# Shaping a minibinder for a hydrogenase maturation protease

The target is a hydrogenase maturation protease from Alphaproteobacteria: MGVLVAGVGNELKGDDAFGVRAAQMLAQDPRKPRDCEVQQTGIGGIHLVQELMRGYSALILFDAFDRGGKPGDLWLLEPELPQAGDMSDRERRDFFADVHYATPVRALTLAQSVGALPPLVRIIGCQPFDPDSFDTAMHPSVEAALPRAVDMVIKVLETFNGLESRKP

The starting binder has 66 residues: MARIEDMTDDQFARFKRAILIVARNPDEEDRREIRDYLADMARAEREGKLTPIQAENFREVLEALQ

The target site is mostly helical. Ile46, Val49, Met53, Phe96, Leu110 and Val114 provide a hydrophobic surface. Around it lie a loop carrying Gly44, the polar His47 and Gln50, and the basic Arg54, Arg92, Arg93 and Arg106. The binder meets this site with two helices, the loop between them and its N-terminal loop.

All structures and outcomes here are a model's predictions, plausible but untested by experiment. Each design is made from, and compared with, the best one so far, called the working design.

## The hydrophobic surface and its borders

Problem: How does the starting binder respond to M7T+I34M, in its N-terminal loop and helix 2?

Solution: It ranks worse. Binder Met7 rests against target Gln50 and Met53, whereas the shorter Thr7 finds no lasting partner. Binder Met34 still meets target Ile46, as Ile34 does. The lost packing at position 7 may explain the drop, though neither mutation is tested alone.

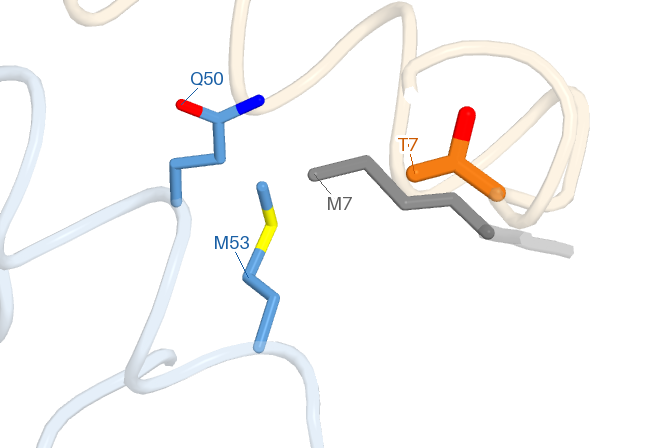
M7T beside target Gln50 and Met53, with the old side chain gray, the new one orange and target residues blue. Each close-up shows one of several predicted models, with close polar atoms joined by dashes; the discussion ignores those that don't recur across predictions.

Problem: What happens with I21Y+E33M, one mutation in each helix?

Solution: This design ranks far worse, and the model cannot place it reliably. In the working design, Ile21 lies against target Arg92, Phe96 and Leu110, while binder Glu33 hydrogen-bonds to target His47 and the backbone from Gly44 to Ile46. Tyrosine may be too bulky, and methionine cannot replace those hydrogen bonds. Either could be responsible.

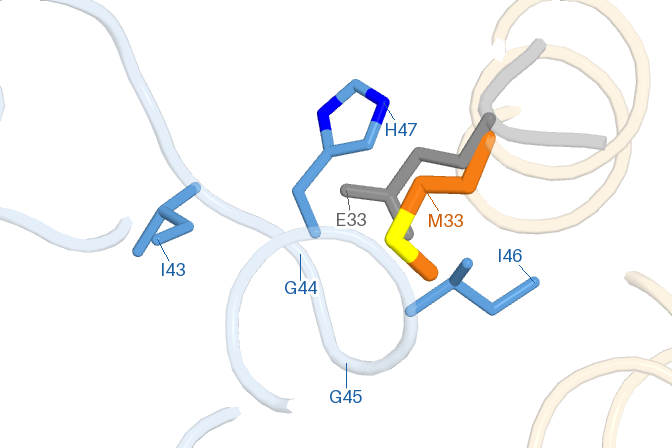
E33M, laid onto the earlier design's pose, beside target Ile43 through His47.

Problem: How does I4V+I21E fare, in the N-terminal loop and helix 1?

Solution: It is expected to be a weaker binder. Binder position 4 has little contact to lose. Glu21 forms a salt bridge with target Arg92 but gives up the packing against Phe96 and Leu110, and binder Ala18 loses target Val49 and Val114. The new charge pair seems a poor trade for hydrophobic contact.

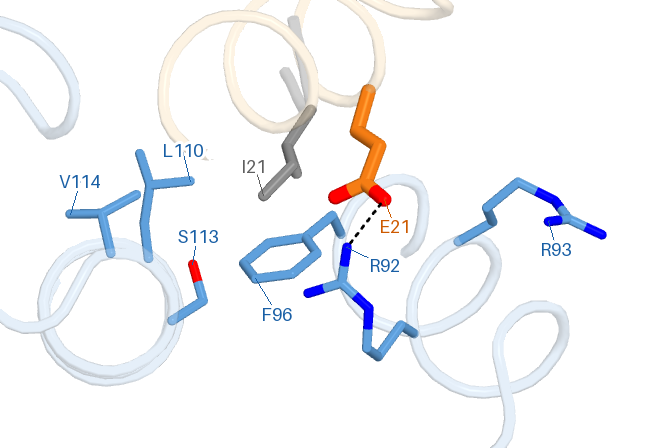
I21E among target residues including Arg92, Phe96 and Leu110.

Problem: What follows from R14E+E33D, a charge reversal in helix 1 and a shorter acid in helix 2?

Solution: The pair is predicted to destabilize the complex. Binder Arg14 lies along target Met53 and Val114 and hydrogen-bonds to the Val114 backbone; Glu14 only grazes them. Binder Asp33 stays against target Ile46 and His47 but loses the hydrogen bonds of Glu33, probably for lack of reach.

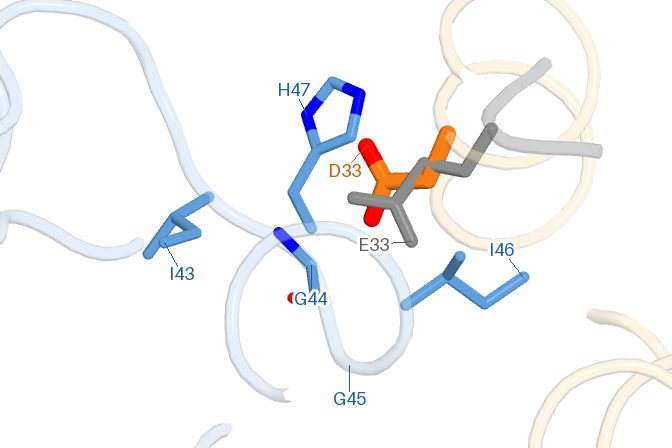
E33D beside target Ile43 through His47.

Problem: How does a new tyrosine in each helix, F15Y+I34Y, compare?

Solution: It ranks worse. Binder Phe15 covers target Ile46, Val49 and Gln50. Tyr15 keeps Ile46 and hydrogen-bonds to Gln50, but leaves Val49. Binder Tyr34 still touches target Ile46, while binder Glu33 loses its bond to target Gly45. The larger side chains may disturb the local fit.

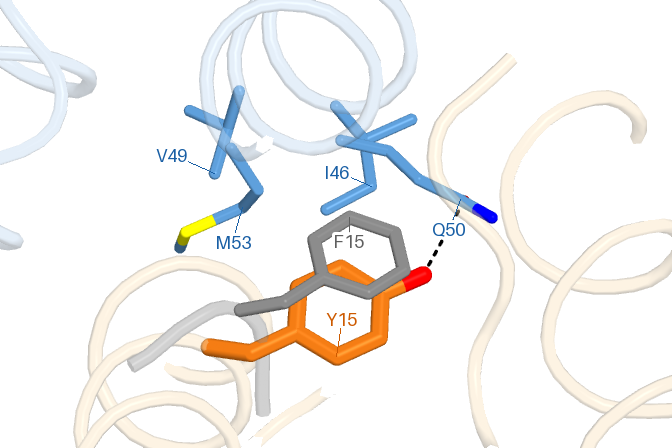
F15Y with target Ile46, Val49, Gln50 and Met53.

## The target's Gly44 loop and the helix that follows

Problem: What does R17P+E29F do, in helices 1 and 2?

Solution: It ranks far worse, with no dependable placement on the target. Binder Arg17 and Glu29 only brush target Val114 and Gly44, respectively, so lost contacts hardly explain this. Proline lacks a backbone amide hydrogen and may disrupt helix 1, though Phe29 could contribute.

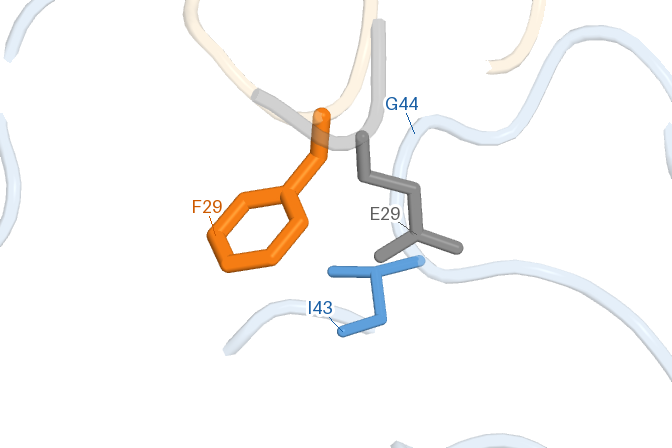
E29F near target Ile43 and Gly44.

Problem: Where does R14G+E33G stand, with a glycine in each helix?

Solution: Weaker binding is expected. Binder Gly14 scarcely reaches target Met53 and Val114, and binder Gly33 scarcely reaches Ile46 and His47. The hydrogen bonds of the old side chains vanish. Glycine's flexibility may also loosen the helices.

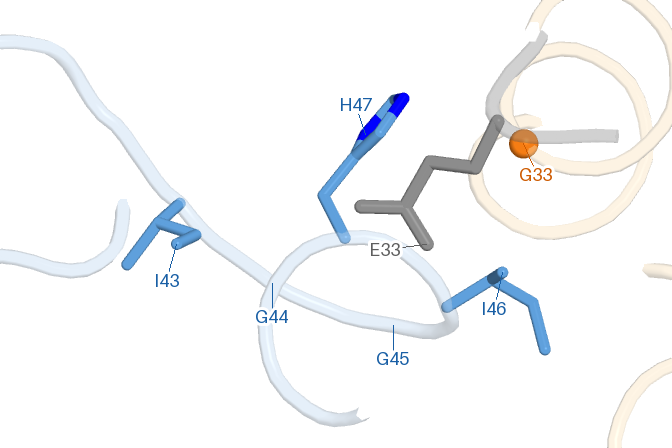
E33G beside target Ile43 through His47.

Problem: What comes of M1S+D36E, at the N-terminus and in helix 2?

Solution: The ranking is essentially unchanged, and the start remains the working design. Binder residue 1 only skims the target either way. Glu36 preserves the hydrogen bond that Asp36 makes to target His47, although the packing there is lost. Binder Arg17 gains contact with target Val114.

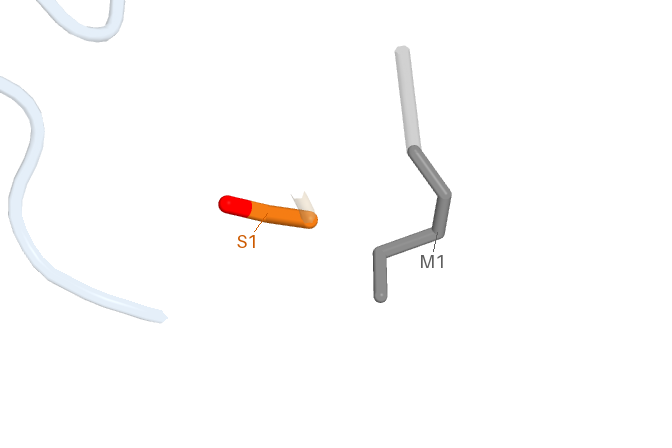
M1S, with the old binder laid onto the new pose and no target residue close enough to draw.

Problem: And M1S+D40K, with the second mutation further along helix 2?

Solution: This ranks better and becomes the working design. Binder Met1 and Asp40 are marginal to the interface, and neither replacement holds a steady contact. Elsewhere, binder Arg14 gains a hydrogen bond to the target Gly115 backbone, Arg17 meets target Val114, and the Asn25 backbone bonds to target Arg106. Binder Ala2 loses its bonds to target Gln50 and Glu51. The previous design also carries M1S, which points tentatively to D40K, but direct contacts do not explain the gain.

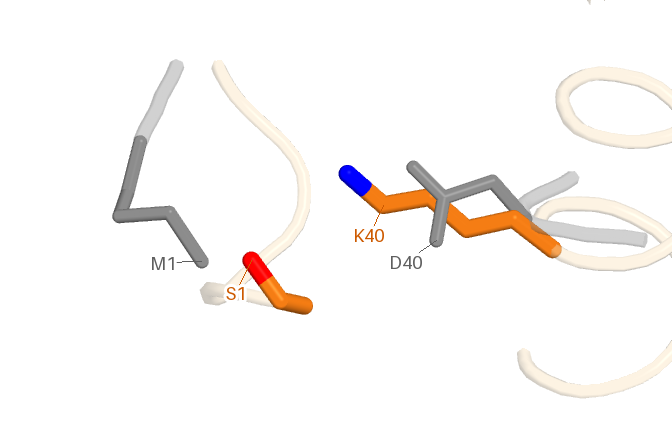
M1S+D40K, with the old binder laid onto the new pose and no target residue close enough to draw.

Problem: How does F15W+E33Q fare, with a larger ring in helix 1 and an amide in helix 2?

Solution: It is predicted to destabilize the complex. Binder Trp15 retains target Gln50 but loses Ile46 and Met53. Binder Glu33 hydrogen-bonds along the target backbone from Gly44 to His47, while Gln33 bonds only at His47. The start of a helix exposes backbone NH groups, which probably suit a carboxylate better than a neutral amide.

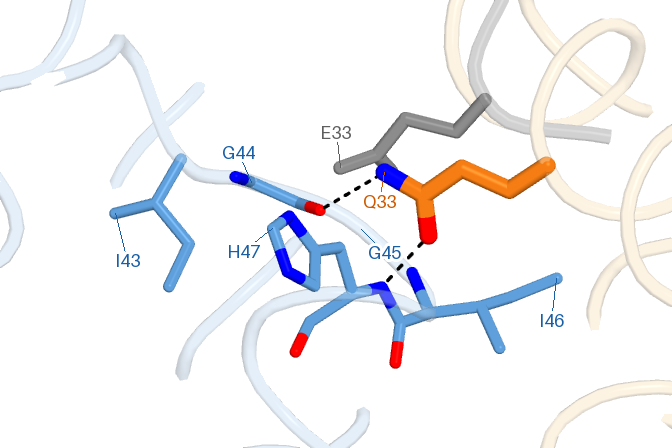
E33Q beside target Ile43 through His47.

## The flanks at target Arg54 and Arg106

Problem: What happens with A2F+D27T, in the N-terminal and connecting loops?

Solution: The design ranks far better, and both mutations are carried forward. Binder Ala2 has no stable contact in the working design, but Phe2 settles against target Gln50, Met53 and Arg54, with its backbone hydrogen-bonded to Gln50. Binder Thr27 gives up the salt bridge from Asp27 to target Arg106. The ring's added packing is a plausible source of the gain, although the mutations are not separated.

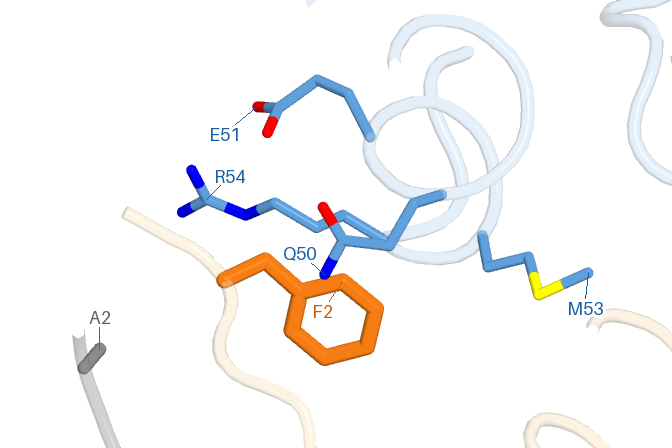
A2F, with the old binder laid onto the new pose, beside target Gln50, Glu51, Met53 and Arg54.

Problem: What is the effect of R17W+D30L, which replaces a charge in each helix with a hydrophobic group?

Solution: A weaker binder is expected. Binder Trp17, like Arg17, only grazes target Val114. Binder Leu30 reaches target Ile46 at the cost of the salt bridge between Asp30 and target Arg106. With binder Asp27 already gone, that charge pair may be hard to spare.

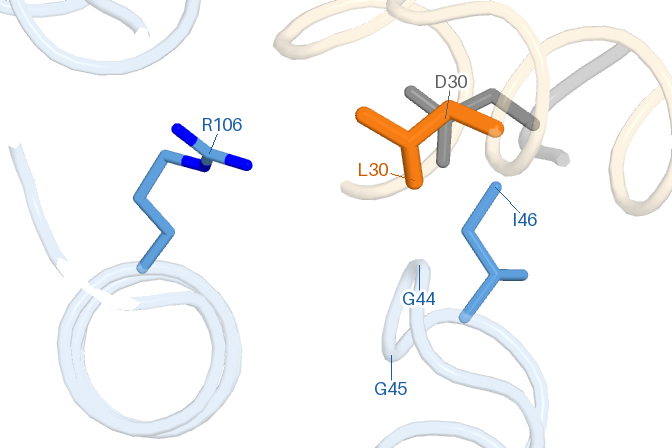
D30L with target Gly44, Gly45, Ile46 and Arg106.

Problem: How does F2Y+V22L compare, in the N-terminal loop and helix 1?

Solution: It ranks worse. Binder Tyr2 keeps the contacts of Phe2, and Leu22 adds target Phe96 to the Ile46 and Leu110 that Val22 already touches. Binder Tyr37 loses a hydrogen bond to target His47, but the contacts offer no clear explanation.

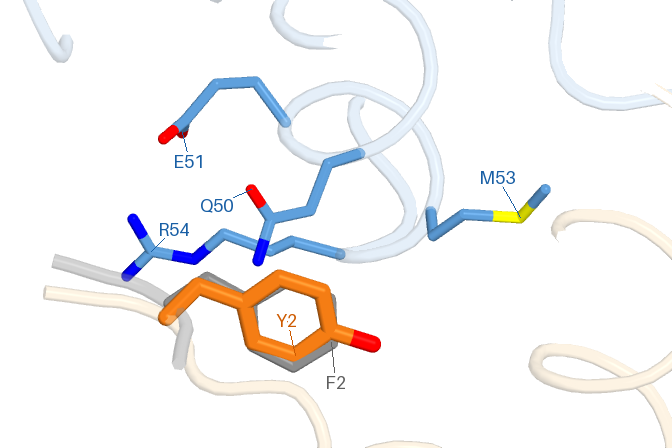
F2Y beside target Gln50, Glu51, Met53 and Arg54.

## The binder's helical faces and connecting loop

Problem: What does A18F+R24Y do, in helix 1 and the loop after it?

Solution: It ranks far worse, and no reliable bound arrangement emerges. Binder Ala18 sits against target Leu110 and Val114, while Arg24 hardly reaches target Arg93. A ring at position 18 probably crowds the interface, though Tyr24 cannot be excluded as a cause.

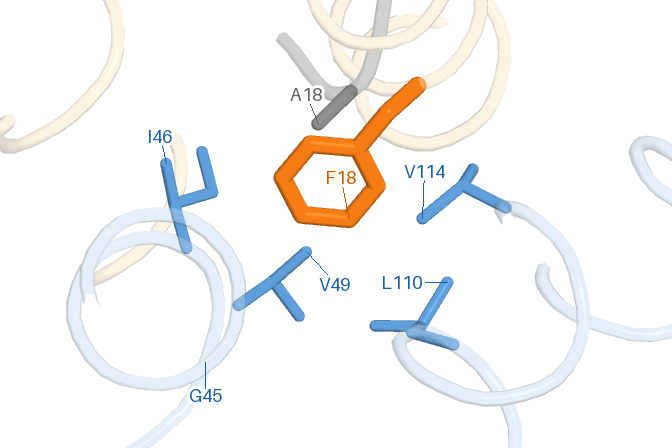
A18F among target Gly45, Ile46, Val49, Leu110 and Val114.

Problem: Where does F15D+E29I land, in helices 1 and 2?

Solution: The model predicts a less stable complex. Binder Asp15 hydrogen-bonds to target Gln50 but abandons Ile46 and Met53, and binder Phe2 loses target Met53 and Arg54. Binder position 29 remains peripheral, near target Gly44. A small acid seems ill suited to the hydrophobic surface under Phe15.

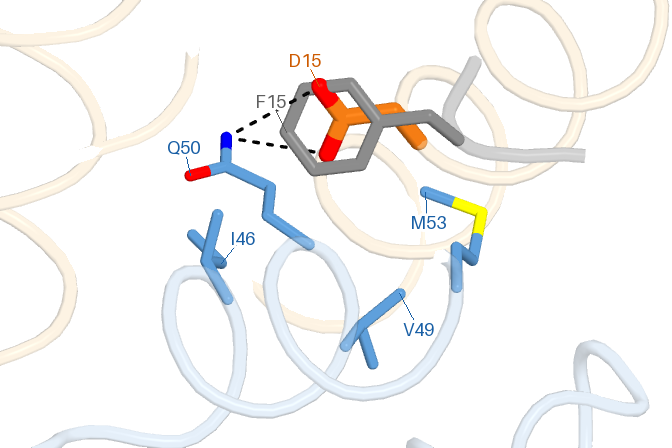
F15D with target Ile46, Val49, Gln50 and Met53.

Problem: What follows from R24P+Y37S, in the connecting loop and helix 2?

Solution: The pair is predicted to stabilize the complex and joins the working design. Binder Pro24 has no steady target contact, and Ser37 surrenders the packing and hydrogen bonds of Tyr37 around target Ile46, His47 and Gln50. Meanwhile, binder Ile19 gains target Ile46, Ile21 gains target Arg92, and the Phe2 backbone bonds to target Glu51. The benefit may be indirect: proline could stiffen the loop, and it removes a positive charge near target Arg93.

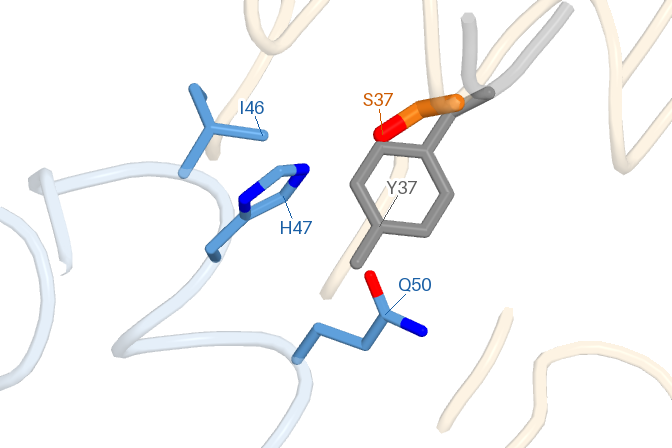
Y37S beside target Ile46, His47 and Gln50.

Problem: How does A18V+E33D fare, enlarging a side chain in helix 1 and shortening one in helix 2?

Solution: It is expected to bind more weakly. Binder Val18 adds target Ile46 to the contacts of Ala18, but binder Gln11, Arg14 and Ile19 lose packing. Binder Asp33 keeps a hydrogen bond to the target Ile46 backbone and loses those to Gly44 and His47, again suggesting that length matters.

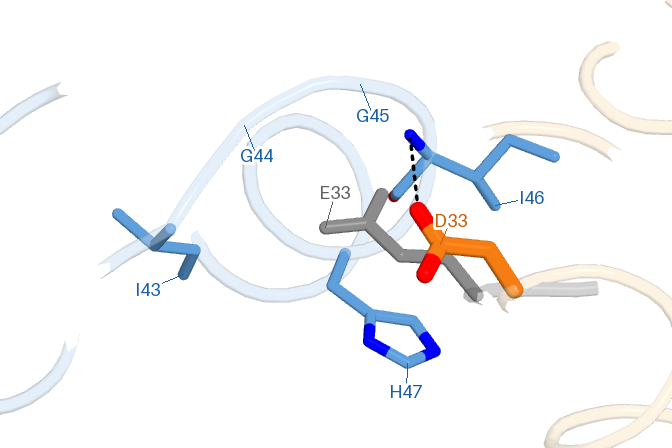
E33D beside target Ile43 through His47.

Problem: What comes of Q11W+N25Q, in helix 1 and the connecting loop?

Solution: This design ranks far worse. Binder Trp11 lies against target Gln50 and Met53 but lacks the hydrogen bond from Gln11 to the Met53 backbone. Binder Gln25 keeps target Ala97 but loses the backbone bond to target Arg106. Binder Phe2 also loses its bonds to target Gln50 and Glu51. The contacts gained apparently cannot offset these losses.

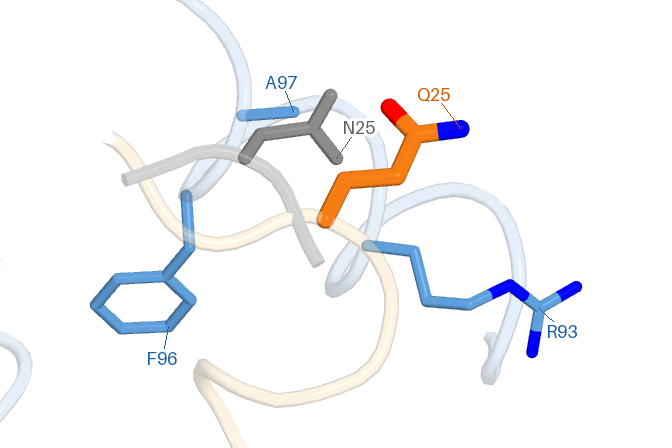
N25Q near target Arg93, Phe96 and Ala97.

## The whole interface

The best design carries M1S+A2F+R24P+D27T+Y37S+D40K. It ranks far better than the start, and its interface is predicted with confidence.

Its sequence is: SFRIEDMTDDQFARFKRAILIVAPNPTEEDRREIRDSLAKMARAEREGKLTPIQAENFREVLEALQ

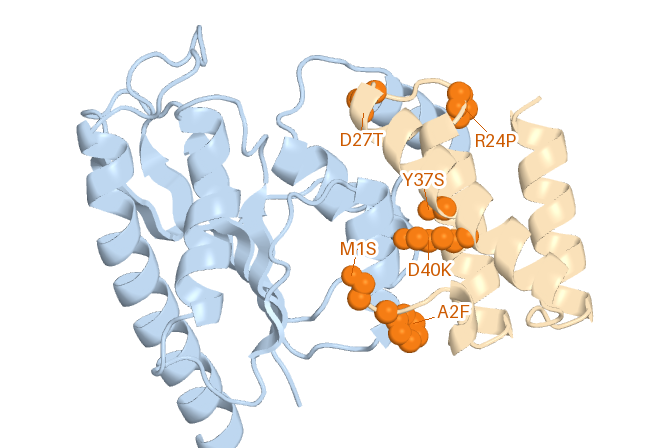
The final complex, with the target pale blue, the binder pale orange and side chains that differ from the start as orange spheres.

Because the mutations come in pairs, preferences at single positions are inferences. The predictions favor a hydrophobic face on binder helix 1, with Phe15, a small Ala18, and aliphatic Ile19, Ile21 and Val22 covering target Ile46, Val49, Phe96, Leu110 and Val114. Binder Phe2 extends that cover to target Met53 and Arg54.

Around this face, they favor polar groups of the appropriate length and charge. Binder Glu33 meets the backbone at the start of the target's Ile46 helix, and every design that replaces it ranks lower. Binder Gln11 and Arg14 bond to the target backbone at Met53 and Val114, respectively, while binder Asp30 and the Asn25 backbone hold target Arg106.

The predictions disfavor bulk at binder position 18, acids at 14, 15 or 21, larger rings at 15, and proline or glycine at the helical positions tried. They also caution against gaining a new contact at the expense of the central packing or the hydrogen bonds to the target backbone.